Engineer: The target is a type II toxin-antitoxin system RelE/ParE family toxin from Chryseobacterium: MQERQAVVISEDVLDYLAELSYVLFKNGYFDYFENALNYVDDIYNDIFRYIYIAKRIKVHAKHRDFGDFYFVIKTNRRTAWHIYFIEKDKIYYITKILNNHLETARFLNM

The starting nanobody, numbered sequentially: QVQLQESGGGLVQAGGSLRLSCAASGSDVSNYRMGWYRQAPGKQREFVAISWARLIVSAGSVKGRFTISRDNAKNTVYLQMNSLEPEDTAVYYCNVRIDRVDYWGQGTQVTVSA

Predicted starting complex, target first:
Amino acid sequence: MQERQAVVISEDVLDYLAELSYVLFKNGYFDYFENALNYVDDIYNDIFRYIYIAKRIKVHAKHRDFGDFYFVIKTNRRTAWHIYFIEKDKIYYITKILNNHLETARFLNM
Amino acid sequence: QVQLQESGGGLVQAGGSLRLSCAASGSDVSNYRMGWYRQAPGKQREFVAISWARLIVSAGSVKGRFTISRDNAKNTVYLQMNSLEPEDTAVYYCNVRIDRVDYWGQGTQVTVSA
């Protein structure tokens, strides 16, 4: 039986995900708020799945304040989420989340 | 496979309170989105409140009156319903979403009389 490292999602990322559902619905990306919630819930759950199996990519030196590595979750053909993390004491810490378009990040990340 | 058991429904006068409980068995649901939905006769099932990790989201129609909470040690989610109105009359369903699949309880009837 393979032991898996614990995953801790930072408060900043949790706050981002919470606000993201409101922003997506408010801006008309979904007709119903529940659909925005499902979209964000899927990203949240995929973090716990993908961190063990996805290709980890070393973060560029100029962005090392985001984390040490990231992996990508694609939600459709045009949207990919970059999930930044560090590993310390056998724990994965999720430190930042950004998408490739930056459009929704502009509304939340300011 | 996870199973959900609701309890706490009943008949109450307007202005009253009820507390609904939903116990999950068959799987630890601590890390999954759980919530409450309701369906009045002749209407579509509608969102009431969701507890998701550290996030709580409520429908506008119940905001300030209903509070969702969770006890992970008991694998249970609650809905505290205050200031009940006749329009809150419905069957209330517990839900958990596990890896894109929704699981539902059998529902509990809440009836609010004028």
């Amino acid at each position: 039986m393979q032991e898996r490292q614990a995953v801790v999602i930072s408060e900043d990322v949790l706050d981002y995900l919470a606000e993201l559902s409101y922003v997506l619905f408010k801006n008309g990306y979904f007709d119903y708020f529940e659909n925005a919630l499902n979209y964000v819930d899927d990203i949240y759950n995929d973090i716990f799945r993908y961190i063990y199996i996805a290709k980890r990519i070393k973060v560029h030196a100029k962005h090392r304040d985001f984390g040490d590595f990231y992996f990508v979750i694609k939600t459709n053909r045009r949207t990919a989420w970059h999930i930044y993390f560090i590993e310390k004491d056998k724990i994965y810490y999720i430190t930042k989340i950004l998408n490739n378009h930056l459009e929704t990040a502009r509304f939340l990340n300011m | 496979q996870v199973q959900l058991q609701e309890s706490g429904g009943g008949l109450v006068q307007a202005g009253g309170s009820l507390r609904l409980s939903c116990a999950a068995s068959g799987s630890d649901v601590s890390n999954y989105r759980m919530g409450w939905y309701r369906q009045a006769p002749g209407k579509q099932r509608e969102f009431v409140a969701i507890s998701w990790a550290r996030l709580i989201v409520s429908a506008g129609s119940v905001k300030g009156r209903f509070t969702i909470s969770r006890d992970n040690a008991k694998n249970t989610v609650y809905l505290q319903m205050n200031s009940l109105e006749p329009e809150d009359t419905a069957v209330y369903y517990c839900n958990v979403r596990i890896d894109r699949v929704d699981y539902w309880g059998q529902g509990t009837q809440v009836t609010v009389s004028a």

Analyst: All structures and binding effects here are computed, not measured.

Engineer: The first step is R33L in CDR1. The binder's Arg33 hydrogen-bonds to target Asn38 and lies against Asp41. Is predicted binding preserved, improved or reduced?

Analyst: Reduced, with no reliable pose. Leucine probably lacks the polar tip this patch suits.

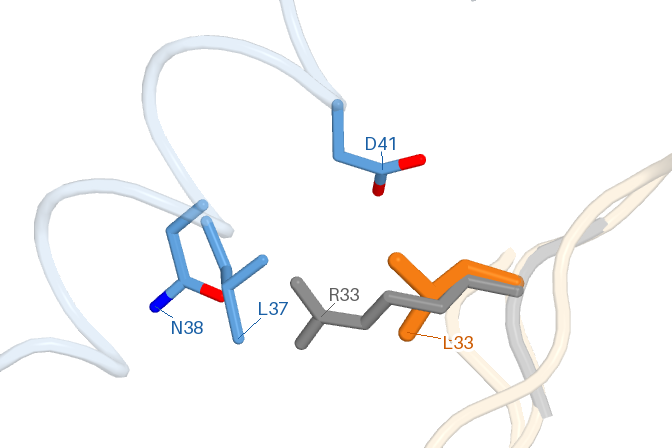
R33L overlaid on the parent's pose near target Leu37, Asn38 and Asp41, with the old side chain gray, the new orange and target residues blue. Here and below, any dashes link polar atoms that lie close in one sampled model; the text follows the consensus of the predictions, so the two can differ.

Engineer: Is R33D, at the same spot, a predicted improvement over the parent?

Analyst: No, it's a step backward, and the pose is uncertain. Aspartate is polar, but short and probably repelled by target Asp41.

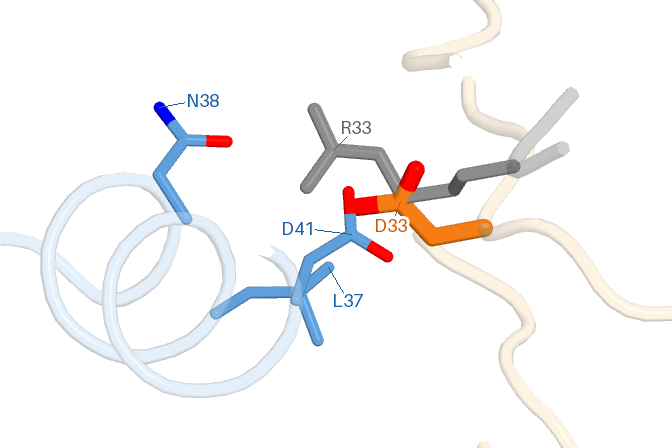
R33D near target Leu37, Asn38 and Asp41.

Engineer: In CDR3, Arg97 touches target Asn38 and forms salt bridges with Asp41 and Asp42. Does R97I hurt or help predicted binding?

Analyst: It hurts, leaving no dependable pose. Isoleucine cannot pair with either acid, which likely explains it.

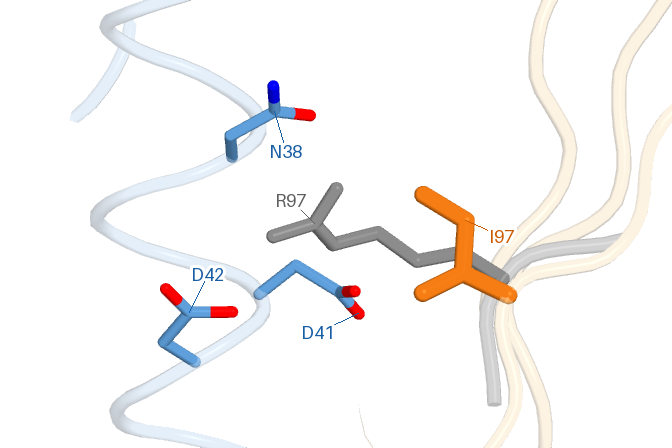
R97I overlaid on the parent's pose near target Asn38, Asp41 and Asp42.

Engineer: True or false: R97D, replacing that same arginine, is predicted to outperform the parent.

Analyst: False, it underperforms, with its placement unresolved. A negative charge presumably clashes with the target's two aspartates.

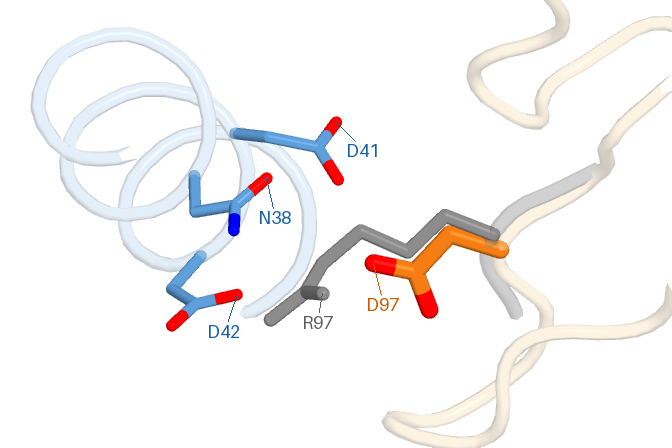
R97D overlaid on the parent's pose near target Asn38, Asp41 and Asp42.

Engineer: Next come N31G, I50W, W52Y and D99Y. Asn31 grazes target Tyr44 and Asn45, Ile50 touches Leu37, and Asp99 pairs with Arg49. Trp52, in CDR2, covers target Leu17, Val40 and Tyr44 and hydrogen-bonds to Asp41. What happens to predicted binding?

Analyst: It's reduced. Without a trustworthy pose, no single mutation can be blamed.

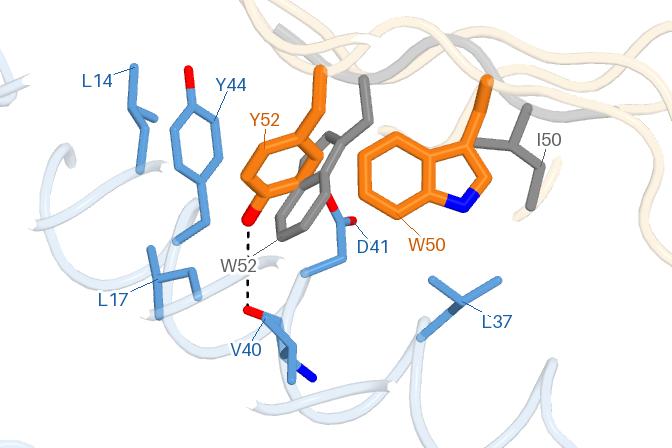
W52Y and I50W near target Leu17, Leu37, Val40, Asp41 and Tyr44.

Engineer: Asp102 in CDR3 has no steady target contact. Is D102E a predicted improvement?

Analyst: Yes, and it becomes the parent. Glu102 sits near target Glu34, a like charge, so its own contacts don't explain the gain. Elsewhere, Trp52 reaches target Ala18 and Arg54 pairs with target Asp15.

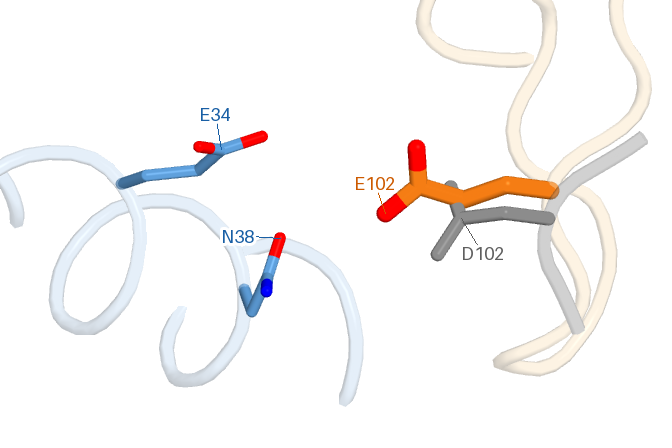
D102E near target Glu34 and Asn38.

Engineer: Now N31D, R33K, L55V and R97M. Asn31 brushes target Tyr44, Leu55 touches Ala18, both arginines hydrogen-bond to Asn38, and Arg97 bridges Asp41 and Asp42. Do these hurt or help in the prediction?

Analyst: They hurt badly, and no clear pose emerges. Losing both arginines is a plausible cause, though nothing is isolated.

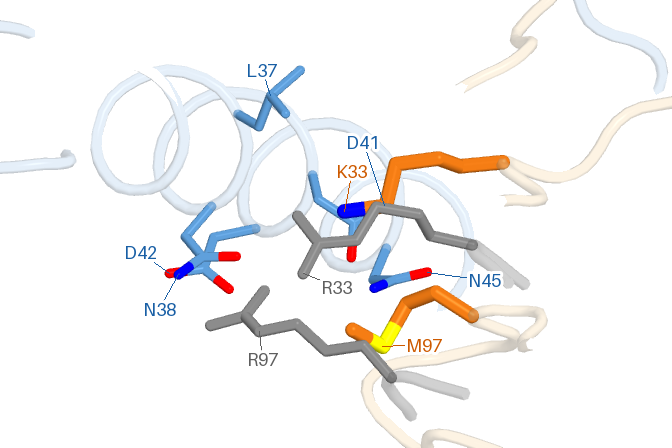
R97M and R33K near target Asn38, Asp41 and Asp42.

Engineer: Take N31M, Y32S, W52I and R54H. Asn31 skims target Tyr44, Tyr32 touches Asn45, Trp52 spans two target helices, and Arg54 pairs with Glu11 and Asp15. True or false: this is predicted to beat the parent.

Analyst: False, it underperforms. Met31 gains target Tyr44 and Phe48, but Ser32 loses contact, Ile52 keeps only Tyr44, and His54 trades the salt bridges for Leu14. The losses probably outweigh the gains.

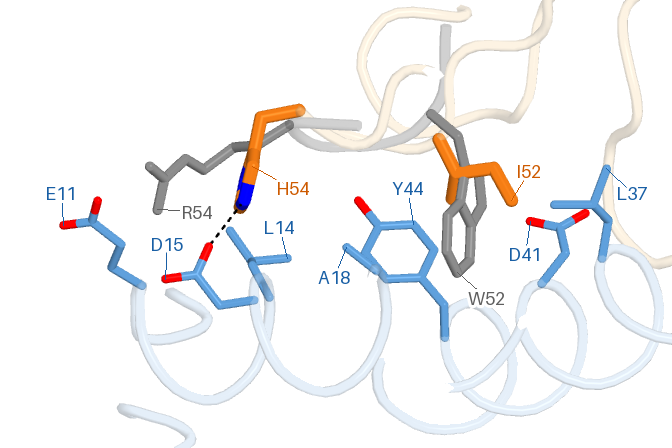
W52I and R54H near target Glu11, Leu14, Asp15, Asp41 and Tyr44.

Engineer: What about N31V, R33M, L55P and R100F? The first three old residues meet target Tyr44, Asn38 and Ala18 respectively, while Arg100 pairs with Asp42 and Asp46, near Arg49. Is predicted binding preserved, improved or reduced?

Analyst: Sharply reduced, with no credible pose. Removing two positive charges from beside an acidic helix may contribute, as may proline's constraint on the loop.

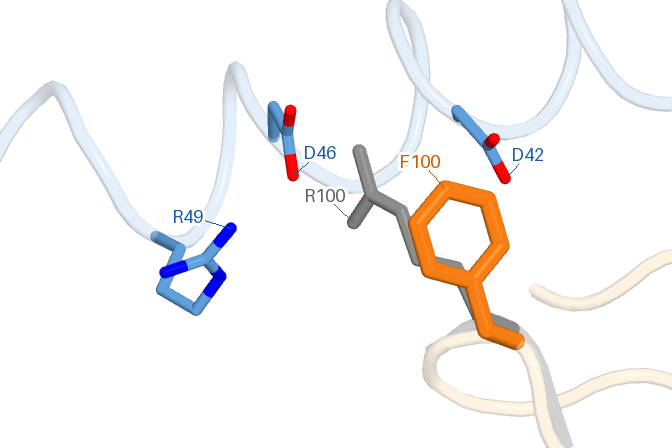
R100F overlaid on the parent's pose near target Asp42, Asp46 and Arg49.

Engineer: In CDR2, consider W52N, R54M, V57I and S58K. Trp52 and Arg54 still hold their broad packing and two salt bridges, Val57 touches target Phe33, and Ser58 has no steady partner. Is this a predicted improvement?

Analyst: Yes, and all four carry forward. The pose shifts. Asn52 hydrogen-bonds to target Tyr44, Met54 settles among Ile9, Leu14, Tyr44 and Phe48, and Ile57 meets Ala18 and Leu37. Lys58 stays free. Shrinking position 52 may let methionine reach that hydrophobic patch, but the credit belongs to the group.

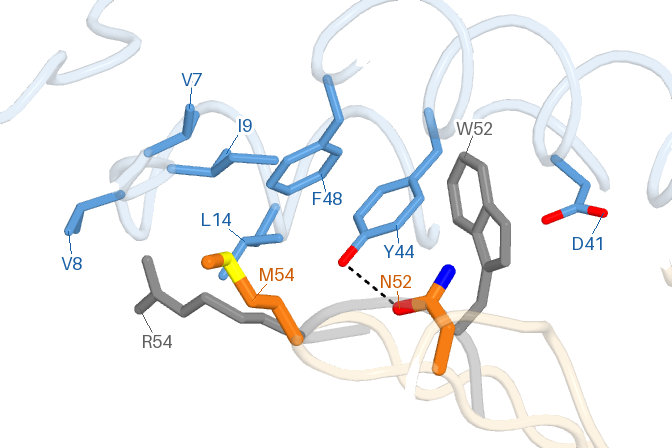
W52N and R54M, with the old binder overlaid on the new pose, near target Ile9, Leu14, Asp41, Tyr44 and Phe48.

Engineer: Glu102 now just brushes target Asn38. Does E102N hurt or help predicted binding?

Analyst: It hurts. Asn102 grazes target Glu34, and polar contacts elsewhere reshuffle, with Asn52 switching its hydrogen bond from target Tyr44 to Asp41. None of this clearly explains the drop.

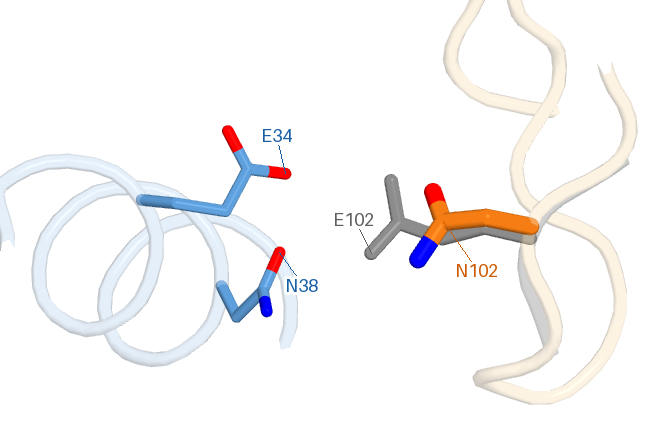
E102N near target Glu34 and Asn38.

Engineer: Arg97 still bridges target Asp41 and Asp42. True or false: R97H is predicted to outperform the parent.

Analyst: False, it falls far short. His97 hydrogen-bonds to target Asn38 and Asp42, but the pose shifts and framework Phe47 loses target Phe33 and Leu37. Mostly neutral histidine apparently cannot replace the salt bridges.

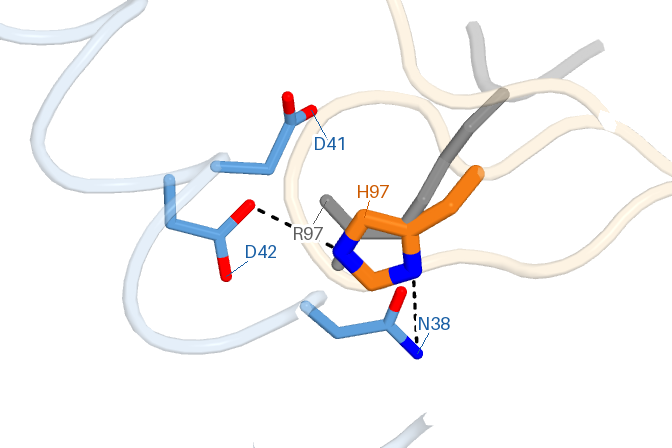
R97H near target Asn38, Asp41 and Asp42.

Engineer: And how does predicted binding respond to R97Y, replacing the same bridging arginine?

Analyst: It's greatly reduced. In a shifted pose, Tyr97 touches target Asn38, Asp41 and Asp42 and hydrogen-bonds to the last. It has reach, so the missing charge is the likelier problem.

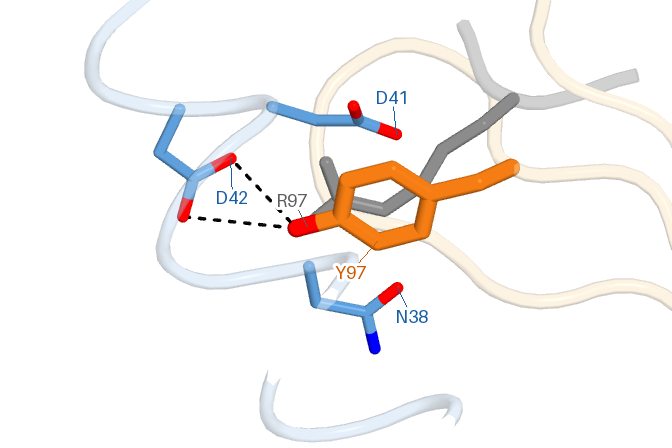
R97Y near target Asn38, Asp41 and Asp42.

Engineer: Next are N31S, A53I, R97H and E102Y. Besides Arg97 with its salt bridges, the old residues only graze target Asn45, Tyr44 and Asn38 respectively. Is this a predicted improvement?

Analyst: No, it's a long way backward, with no settled pose. R97H is very costly alone, so the others can't be judged.

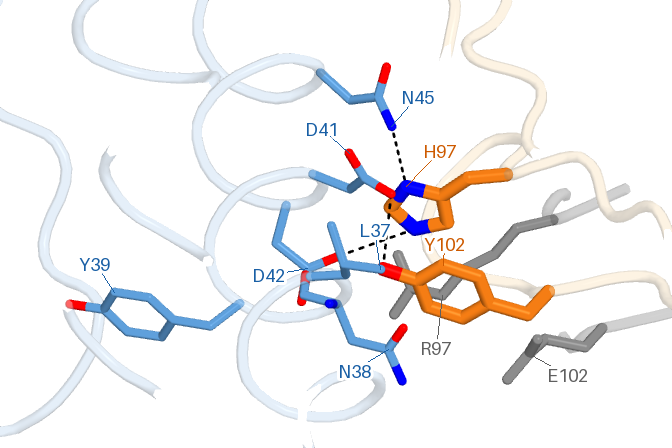
R97H and E102Y near target Asn38, Asp41 and Asp42.

Engineer: Ala53 in CDR2 lightly touches target Tyr44. Does A53G hurt or help predicted binding?

Analyst: It helps, giving a new parent. Gly53 hardly touches the target either, but Arg33 gains a salt bridge and Asn52 a hydrogen bond with target Asp41, while Leu55 leaves target Ala18. Glycine's flexibility may let the loop seat better.

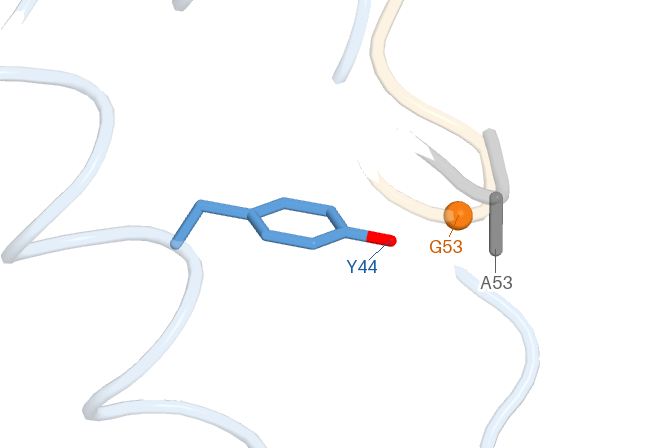
A53G near target Tyr44.

Engineer: In this parent, Arg97 keeps both salt bridges. True or false: R97Y is predicted to outperform it.

Analyst: False, it does far worse. Tyr97 touches only target Asn38, and Arg33 loses its bridge to target Asp41. Charge seems to matter in this background too.

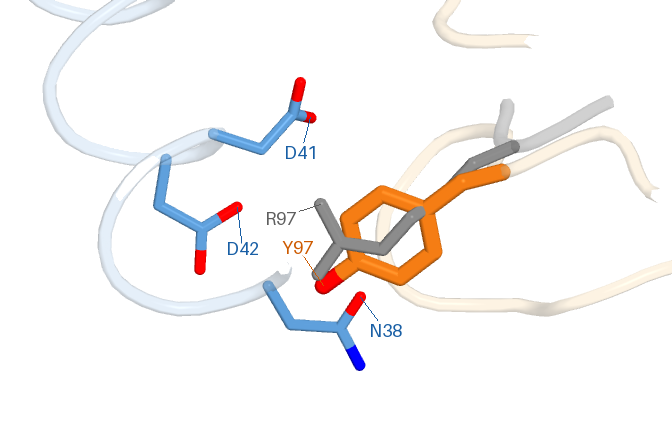
R97Y near target Asn38, Asp41 and Asp42.

Engineer: Now N52W, M54S, I56T and R100K. Asn52 hydrogen-bonds to target Asp41, Tyr44 and Asn45, Met54 fills the hydrophobic patch, Ile56 skims Ala18, and Arg100 pairs with Asp42. Is predicted binding preserved, improved or reduced?

Analyst: Heavily reduced. The pose shifts and Trp52 recovers its original contacts, but Ser54 merely grazes target Glu11, Thr56 has no steady partner, and Lys100 touches target Asp42 without a salt bridge. Vacating the patch is one plausible cause among several.

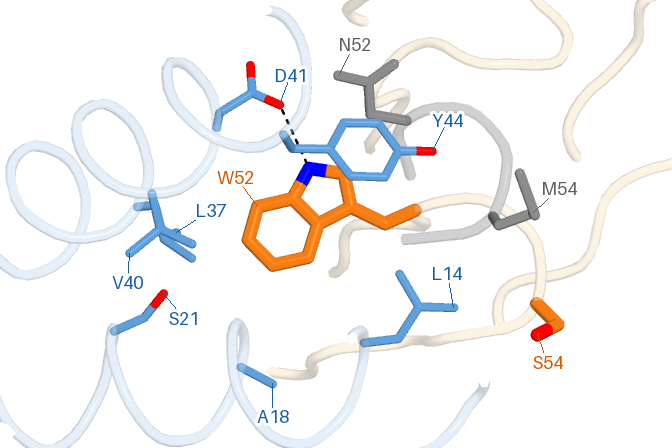
N52W and M54S near target Leu14, Val40, Asp41 and Tyr44.

Engineer: Is N52V alone, replacing that hydrogen-bonding asparagine, a predicted improvement?

Analyst: No, it's a large step backward. Val52 keeps the packing and backbone hydrogen bond with target Tyr44 but loses the bonds to Asp41 and Asn45. Asparagine's amide evidently matters in this pose.

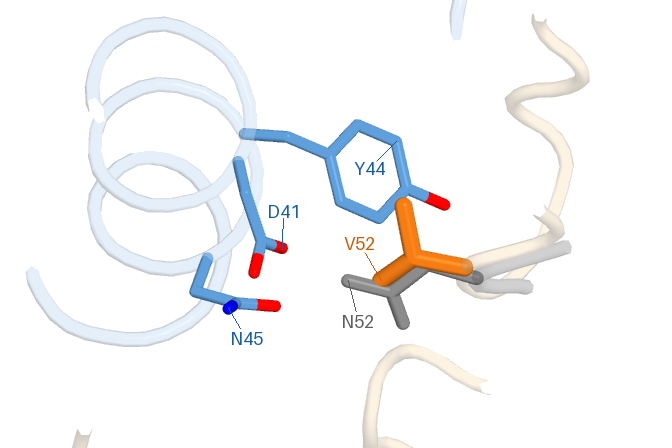
N52V near target Asp41, Tyr44 and Asn45.

Engineer: Which design comes out best overall?

Analyst: The one carrying W52N, A53G, R54M, V57I, S58K and D102E, predicted to bind far better than the start, with a confidently modelled interface: QVQLQESGGGLVQAGGSLRLSCAASGSDVSNYRMGWYRQAPGKQREFVAISNGMLIIKAGSVKGRFTISRDNAKNTVYLQMNSLEPEDTAVYYCNVRIDRVEYWGQGTQVTVSA

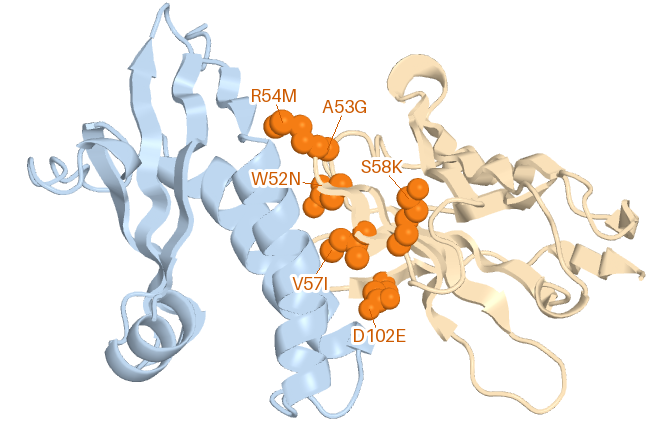
The final complex, with the target pale blue, the binder pale orange and side chains that differ from the start as orange spheres.

Engineer: So what does this target want from a binder?

Analyst: The predictions favor arginines at binder positions 33 and 97, facing target Asn38, Asp41 and Asp42. Every replacement tried there fares worse, so avoid neutral or acidic substitutes. Arg100 adds another bridge to target Asp42, though it is never changed alone.

In CDR2, they favor a small hydrogen-bonding residue at 52, asparagine over valine, followed by glycine. Beside these, hydrophobic Met54 covers target Val8, Ile9, Leu14 and Phe48, and Ile57 meets Ala18, Tyr22 and Leu37, though neither mutation is isolated. Framework Phe47 adds packing against target Phe33 and Leu37. At 102, glutamate is favored over aspartate or asparagine, for reasons the contacts don't reveal.